The surface covered by this nanobody spanned helices, short strands and adjoining loops of a bacterial transposon-transfer assisting protein, and mixed hydrophobic side chains with charged ones. All structures and effects on binding described here came from computation, not experiment.

Target sequence: MLLPNKLYSYERSSLALMPKILRLIEHQPMQVAELYRAMQQHMDDGTDFMSAMDCLYALQAVDINDEGEVFICLSR

Starting nanobody: QVQLQESGGGLVQPGGSLRLSCAASGFTISKFIMSWVRQAPGEGREWVSSIFDDEDPTYYADSVKGRFTIARDNVKNTLYLLMDSLKSDDTAVYYCARSFFRLRFRSWGQGTQVTVSS

Here is the predicted structure of the unmutated complex.
């Protein structure tokens, strides 16, 4: 069935991106466009980045400020 | 004072085309991943499309893929959505947003109404 293979691919790609994203911003925020460009070589599709960022946001690990910078949420 | 002002909506027949515009002020759109979202009557907001950086990687919801094109003009600081082959299911208020988090949308304008009716 195509759905399990497609879902498995997204999860594998998103899981690989999440720790790399956190490592890039662990000491300071990054502009979201700069973060995307830094991650381009690690992904097949920009939707993998969007899925990883959605997961990190849903886990309350990251957010974005009014300056367009992605930052780590340190608690909760 | 970040502002986003959507325009270009209207009433069209099925199969028609529209071009939406989103004029941005108070920030530079090339520094952000910009998105279009829509909200049909009685429904939640639905992500439509995103455009990433100057290399113009673009992404679309499956429901609009092949029919809609997102674009931006960094000189005019304006985001666009070109909509072709419109269907009644595309009827919604369309908003542009300065966020690519599909779970965290913000709009700063009133939106622009697109109505597809025969």
């Amino acid at each position: 069935m195509l759905l399990p293979n497609k879902l498995y691919s997204y999860e594998r790609s998103s899981l690989a991106l999440m720790p790399k994203i956190l490592r890039l911003i662990e000491h300071q925020p990054m502009q979201v466009a700069e973060l995307y460009r830094a991650m381009q070589q690690h992904m097949d599709d920009g939707t993998d980045f969007m899925s990883a960022m959605d997961c990190l946001y849903a886990l309350q690990a990251v957010d974005i400020n009014d300056e367009g910078e992605v930052f780590i949420c340190l608690s909760r | 004072q970040v502002q986003l002002q959507e325009s270009g909506g209207g009433l069209v027949q099925p199969g028609g085309s529209l071009r939406l515009s989103c004029a941005a002020s108070g920030f530079t759109i090339s520094k952000f991943i910009m998105s279009w979202v829509r909200q049909a009557p009685g429904e939640g907001r639905e992500w439509v499309s995103s455009i990433f950086d100057d290399e113009d990687p673009t992404y679309y919801a499956d429901s609009v893929k092949g029919r809609f094109t997102i674009a931006r003009d960094n000189v005019k600081n304006t985001l666009y959505l070109l909509m072709d082959s419109l269907k009644s299911d595309d009827t919604a208020v369309y908003y542009c947003a300065r966020s690519f988090f599909r779970l965290r949308f913000r709009s700063w304008g009133q939106g622009t109404q697109v109505t597809v009716s025969s």

Residues were numbered sequentially along each chain, not by an antibody scheme. Every substitution was made in the binder, on the running best, which at first was the starting nanobody.

Step 1 changed aspartate 53 to leucine in CDR2, and leucine 103 to tyrosine and arginine 104 to histidine in CDR3. The starting nanobody had no reliable placement on the target, so the old residues had no assignable contacts. The model returned essentially unaltered binding. The variant's placement was also uncertain, and it was set aside.

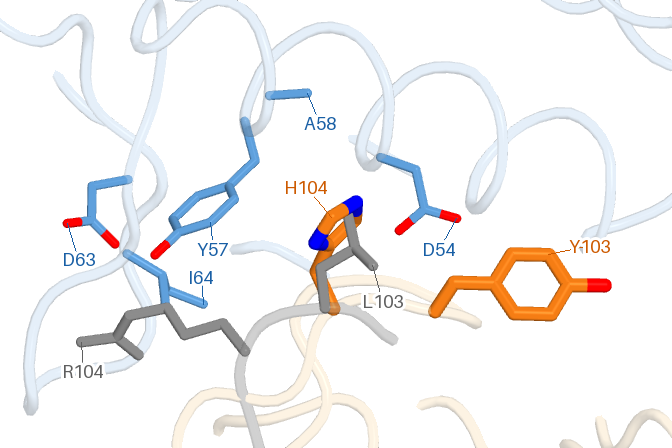
Arginine 104 to histidine and leucine 103 to tyrosine near target Asp54 and Tyr57, with old side chains gray, new ones orange and target residues blue. Throughout, dashed lines are the polar contacts of just the one model drawn; some don't hold up in repeat predictions, and the text doesn't count them.

Step 2 changed serine 50 to phenylalanine in CDR2, and phenylalanine 100 and arginine 102 to tyrosine in CDR3, again without known prior contacts. This binder roughly matched the running best in predicted binding. Phe50 lay against target Thr47 and Met50, and Tyr100 against target Ile64. Tyr102 touched target Met50 and made a backbone hydrogen bond to target Asp54. These contacts brought no evident advantage, and nothing was kept.

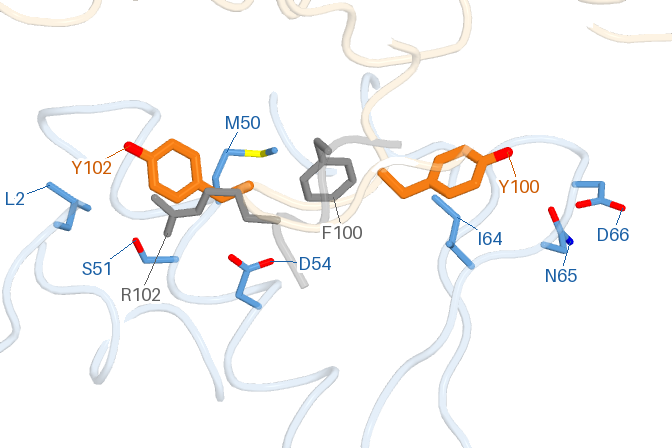
Arginine 102 and phenylalanine 100 to tyrosine, with target Met50, Asp54 and Ile64.

Step 3 tried leucine 103 to tyrosine alone, its original partners still unknown. The result was no real shift in computed binding. The binder remained without a dependable placement, and the starting design stayed.

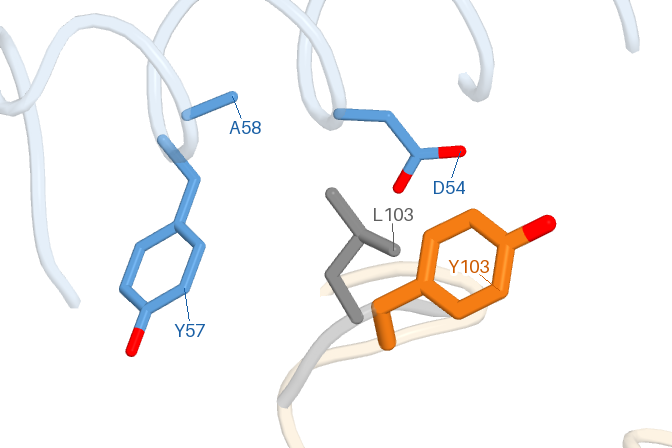
Leucine 103 to tyrosine, with target Asp54, Tyr57 and Ala58.

Step 4 changed phenylalanine 52 to isoleucine in CDR2, along with phenylalanine 100 to valine and arginine 104 to histidine, on the same unplaced design. The model returned greatly improved binding. Ile52 nestled against target Tyr36, Phe49 and Met50, Val100 against target Tyr57 and Ile64, and His104 against target Asp54 and Tyr57. Smaller side chains may have let the loops settle onto the surface, though none could be credited individually. All three were carried forward.

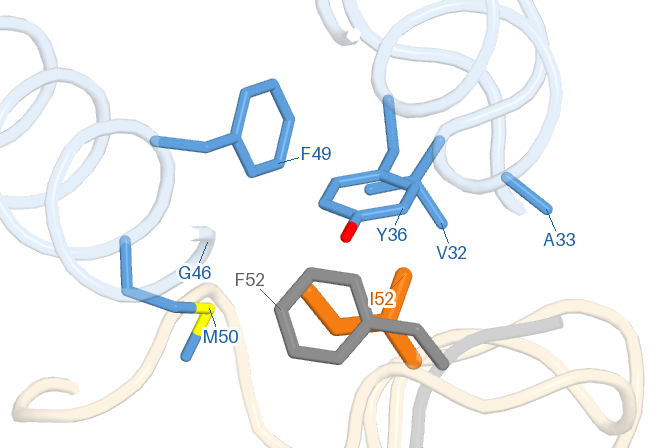
Phenylalanine 52 to isoleucine, with target Tyr36, Phe49 and Met50.

Step 5 changed aspartate 53 to tyrosine. The aspartate had touched target Ala33 and formed a salt bridge with target Arg37. This binder underperformed the running best in predicted binding and was dropped. Tyr53 lay along target Ala33, Tyr36 and Arg37, but the wider packing apparently did not repay the lost charge pair.

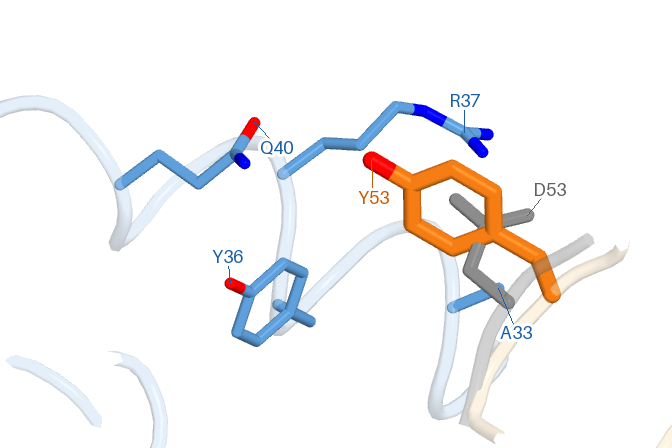
Aspartate 53 to tyrosine, with target Ala33, Tyr36 and Arg37.

Step 6 changed histidine 104 to methionine and arginine 106 to phenylalanine in CDR3. His104 had touched target Asp54 and Tyr57, while Arg106 had paired with target Asp63 and hydrogen-bonded to the target's Ile64 backbone. Introducing both brought a decline in modelled binding, and neither was kept. Met104 touched only target Tyr57, and Phe106 only target Ile64. Nonpolar side chains probably suited these acidic surroundings poorly.

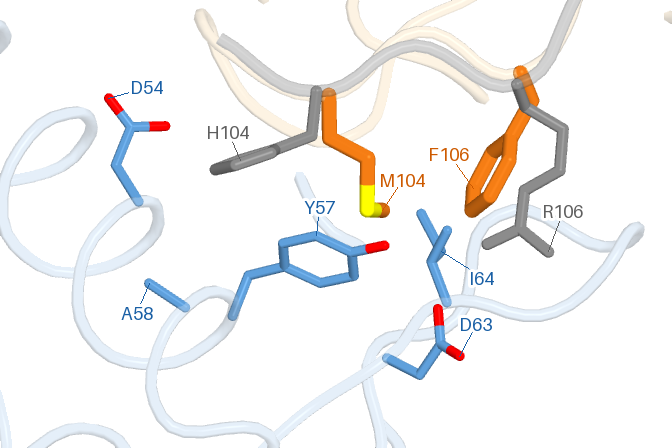
Arginine 106 to phenylalanine and histidine 104 to methionine, with target Asp54, Tyr57 and Asp63.

Step 7 changed arginine 102 to glycine. The arginine had rested on target Met50 and held target Asp54 through a salt bridge and a backbone hydrogen bond. The model indicated improved binding, and the substitution was kept. Gly102 retained only the backbone bond. Binder Phe101 gained target Asp63 and Ile64, and binder Ser50 reached target Met50, while binder Val100 and Leu103 lost some packing. Glycine's small size and flexibility may have let the loop seat Phe101 better.

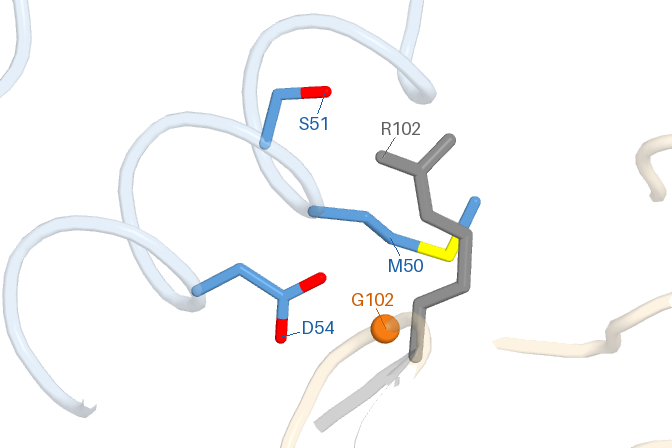
Arginine 102 to glycine, with target Met50, Ser51 and Asp54.

Step 8 changed aspartate 53 to tryptophan and phenylalanine 101 to isoleucine. Asp53 had paired with target Arg37, and Phe101, in CDR3, had sat among target Met53, Tyr57, Val62, Asp63, Ile64 and Val70. This binder fell far short of the running best in predicted binding and was discarded. Trp53 touched target Val32, Ala33 and Tyr36 with no salt bridge, Ile101 missed target Val70, and CDR1 lost some packing. Both sites plausibly contributed.

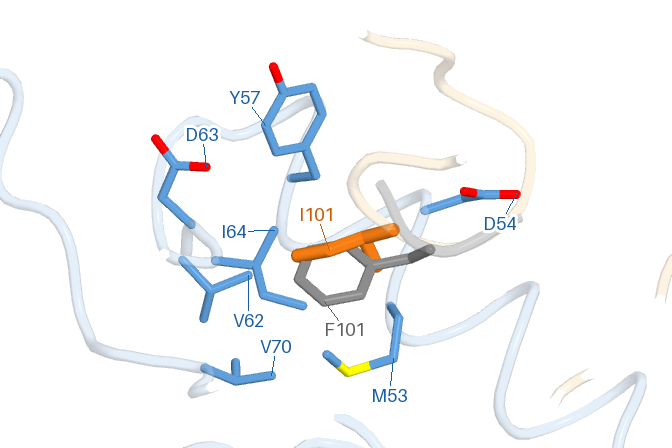
Phenylalanine 101 to isoleucine, with target Met53, Tyr57 and Val70.

Step 9 changed arginine 98 to glycine at the base of CDR3, where the arginine had formed a salt bridge with target Asp66. What followed was a decline in computed binding, so Arg98 stayed. Gly98 made no lasting contact, suggesting that the charge pair with this target loop mattered.

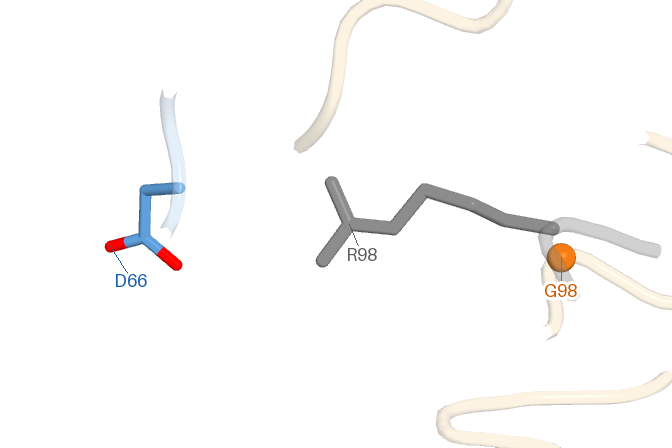
Arginine 98 to glycine, with target Asp66.

Step 10 tried phenylalanine 101 to isoleucine alone, replacing the ring that spanned the largely hydrophobic patch between target helix and strands. The model returned impaired binding, so Phe101 stayed. Ile101 kept most partners, including target Val70, but missed target Val62. The smaller, branched side chain probably covered the patch less fully. The milder loss than in step 8 suggested that Trp53 had added harm there.

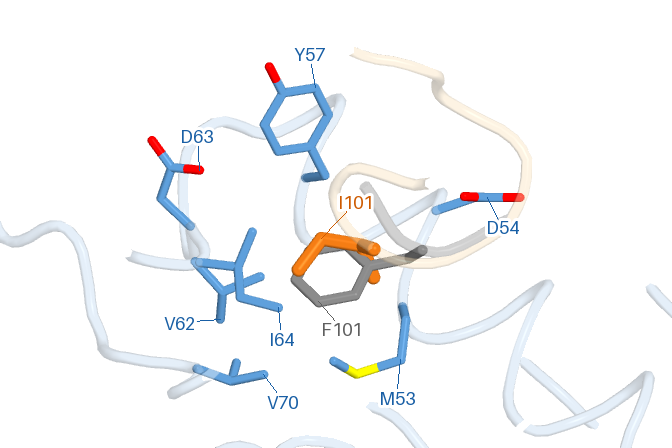
Phenylalanine 101 to isoleucine, with target Tyr57, Val62 and Ile64.

Step 11 changed tyrosine 59 to methionine in CDR2 and phenylalanine 101 to tryptophan on that same patch. Tyr59 had touched target Gly46, Thr47 and Met50, hydrogen-bonding to the target's Tyr36 and Gly46 backbone. This binder underperformed the running best in modelled binding and was dropped. Met59 made neither hydrogen bond. Trp101 gained target Val32 and Asp54 but left target Val62, Asp63 and Ile64. The missing hydroxyl, the larger ring or both could have been responsible.

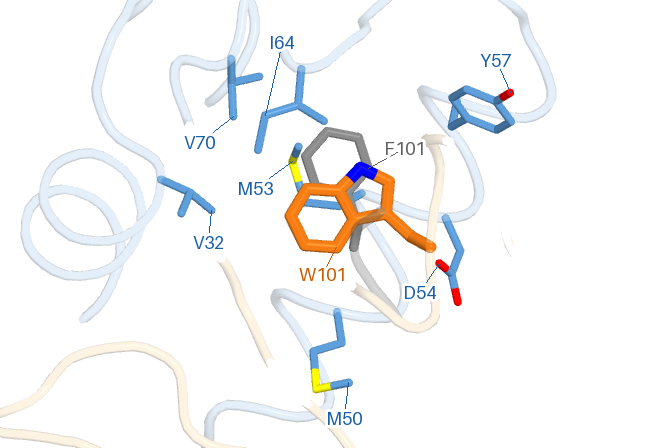
Phenylalanine 101 to tryptophan, with target Val32, Met53, Asp54 and Tyr57.

Step 12 changed phenylalanine 32 to tyrosine in CDR1, and valine 100 and histidine 104 to phenylalanine. Phe32 had touched target Ile64, Asp66 and Gly68; the other two had touched target Tyr57, with His104 also hydrogen-bonding to target Asp54. Together they brought a steep decline in predicted binding, and none was kept. Tyr32 bonded to the target's Asn65 backbone, but Phe104 made no hydrogen bond and binder Arg98 lost its salt bridge. Phe100 took over target Val62 and Asp63 from binder Phe101, suggesting that the neighbouring rings competed.

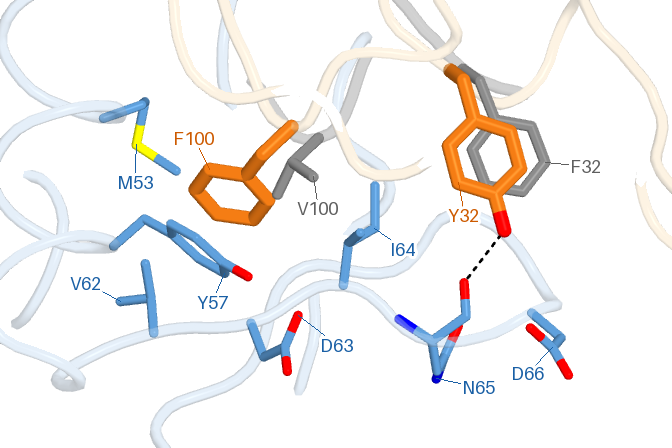
Phenylalanine 32 to tyrosine and valine 100 to phenylalanine, with target Tyr57, Ile64 and Asn65.

Step 13 changed aspartate 56 to serine and proline 57 to glycine in CDR2. The aspartate had no persistent partner, and the proline had rested on target Tyr36. The model indicated improved binding, and both were carried forward. Gly57 only grazed target Tyr36, but Ser56 made a backbone hydrogen bond to it, and binder Asp53 and Tyr59 closed against it, the latter leaving target Met50. A less rigid loop may have wrapped that tyrosine better, though the substitutions were not tested separately.

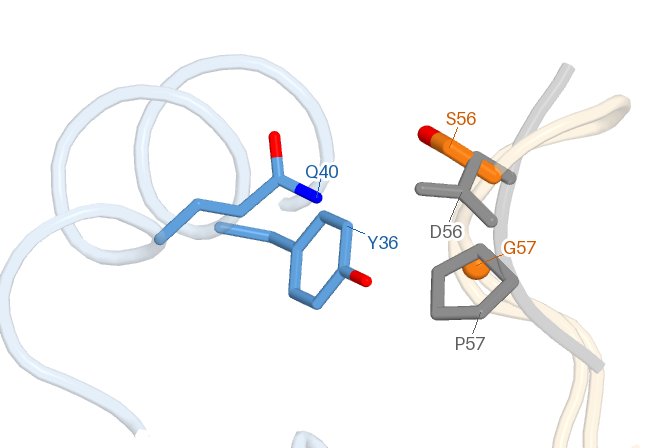
Aspartate 56 to serine and proline 57 to glycine, with target Tyr36 and Gln40.

Step 14 changed arginine 98 to lysine and valine 100 to tyrosine. The old residues had engaged target Asp66 and Tyr57, respectively. This binder trailed the running best in predicted binding and was set aside. Lys98 found no stable partner despite its charge, perhaps for lack of arginine's reach. Tyr100 still touched only target Tyr57, while binder Gly102 and Arg106 lost hydrogen bonds, hinting that CDR3 had shifted.

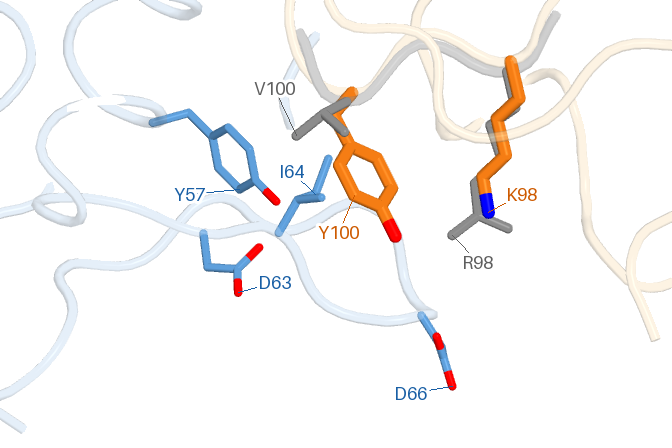
Valine 100 to tyrosine and arginine 98 to lysine, with target Tyr57 and Asp66.

Step 15 changed isoleucine 52 to phenylalanine, serine 56 to aspartate and valine 100 to phenylalanine. Ile52 had touched target Tyr36 and Met50, Ser56 target Tyr36, and Val100 target Tyr57. These reversions brought a large decline in computed binding and were discarded. Phe52 and Asp56 kept the same contacts, Phe100 moved to target Ile64, and binder Lys31, Ser50 and Asp53 lost packing. Added bulk may have unseated the binder, but the contacts did not identify a single cause.

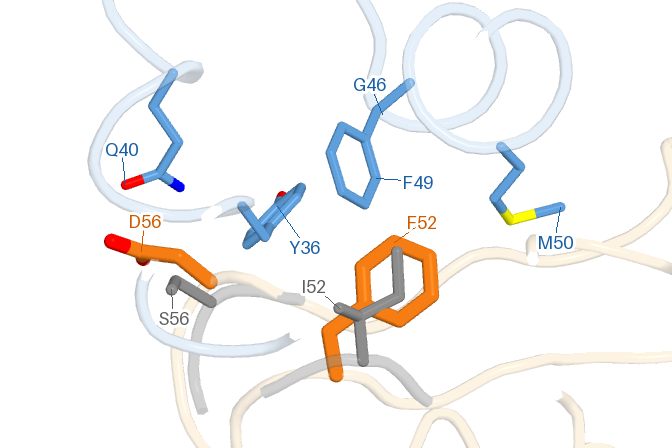
Isoleucine 52 to phenylalanine and serine 56 to aspartate, with target Tyr36 and Met50.

Step 16 changed serine 50 to isoleucine and tyrosine 59 to methionine. The serine had touched target Met50, and the tyrosine target Tyr36, Gly46 and Thr47. The model returned about unaltered binding, so the running best stayed. Met59 lost the hydrogen bond to target Tyr36, but it joined binder Ile50 and Ile33 around target Met50. The extra hydrophobic packing may have offset that loss.

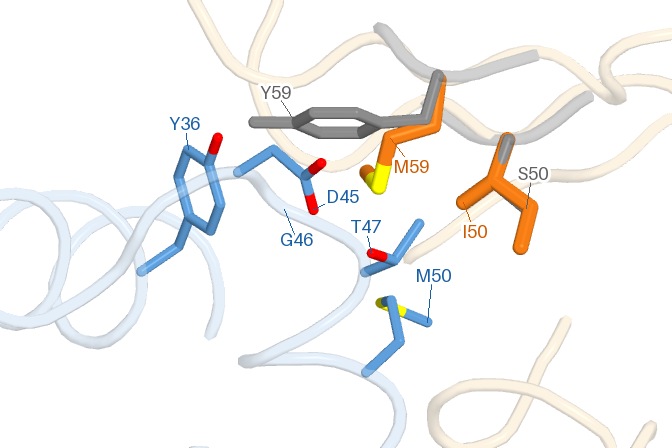
Tyrosine 59 to methionine and serine 50 to isoleucine, with target Tyr36, Thr47 and Met50.

The overall best came from step 13 and carried Ile52, Ser56, Gly57, Val100, Gly102 and His104. It had a confidently modelled interface and was predicted to bind far better than the start.

Final sequence: QVQLQESGGGLVQPGGSLRLSCAASGFTISKFIMSWVRQAPGEGREWVSSIIDDESGTYYADSVKGRFTIARDNVKNTLYLLMDSLKSDDTAVYYCARSVFGLHFRSWGQGTQVTVSS

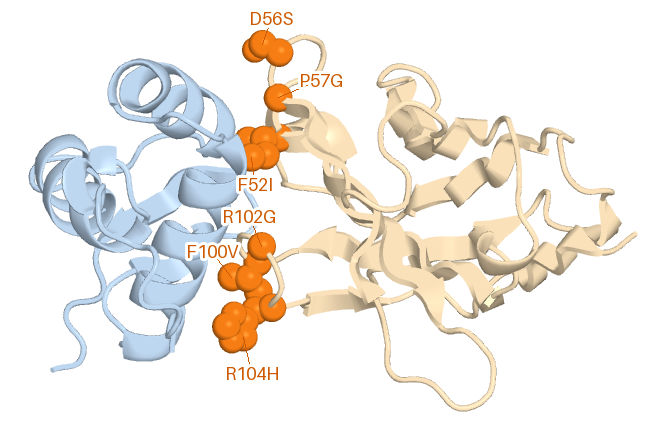
The final complex, with the target pale blue, the binder pale orange and side chains that differ from the start as orange spheres.

The predictions favored a CDR3 centred on phenylalanine at binder position 101, covering target Met53, Tyr57, Val62, Ile64 and Val70, flanked by a compact Val100 and a flexible Gly102. Around it they favored complementary polar groups: binder Arg98, Arg106 and His104 facing target Asp66, Asp63 and Asp54, and binder Asp53 facing target Arg37. In CDR2, the preferred design combined an aliphatic Ile52 with small residues at 56 and 57 around target Tyr36, while positions 50 and 59 tolerated a joint hydrophobic swap. CDR1 added packing through Phe32 and a salt bridge from Lys31 to target Glu67, neither tested alone.

The predictions disfavored removing the charge at binder position 53 or 98 and putting isoleucine at 101. Tryptophan at 101, aromatics at 52 or 100, and nonpolar residues at 104 or 106 also looked worth avoiding, though that evidence came only from combined substitutions.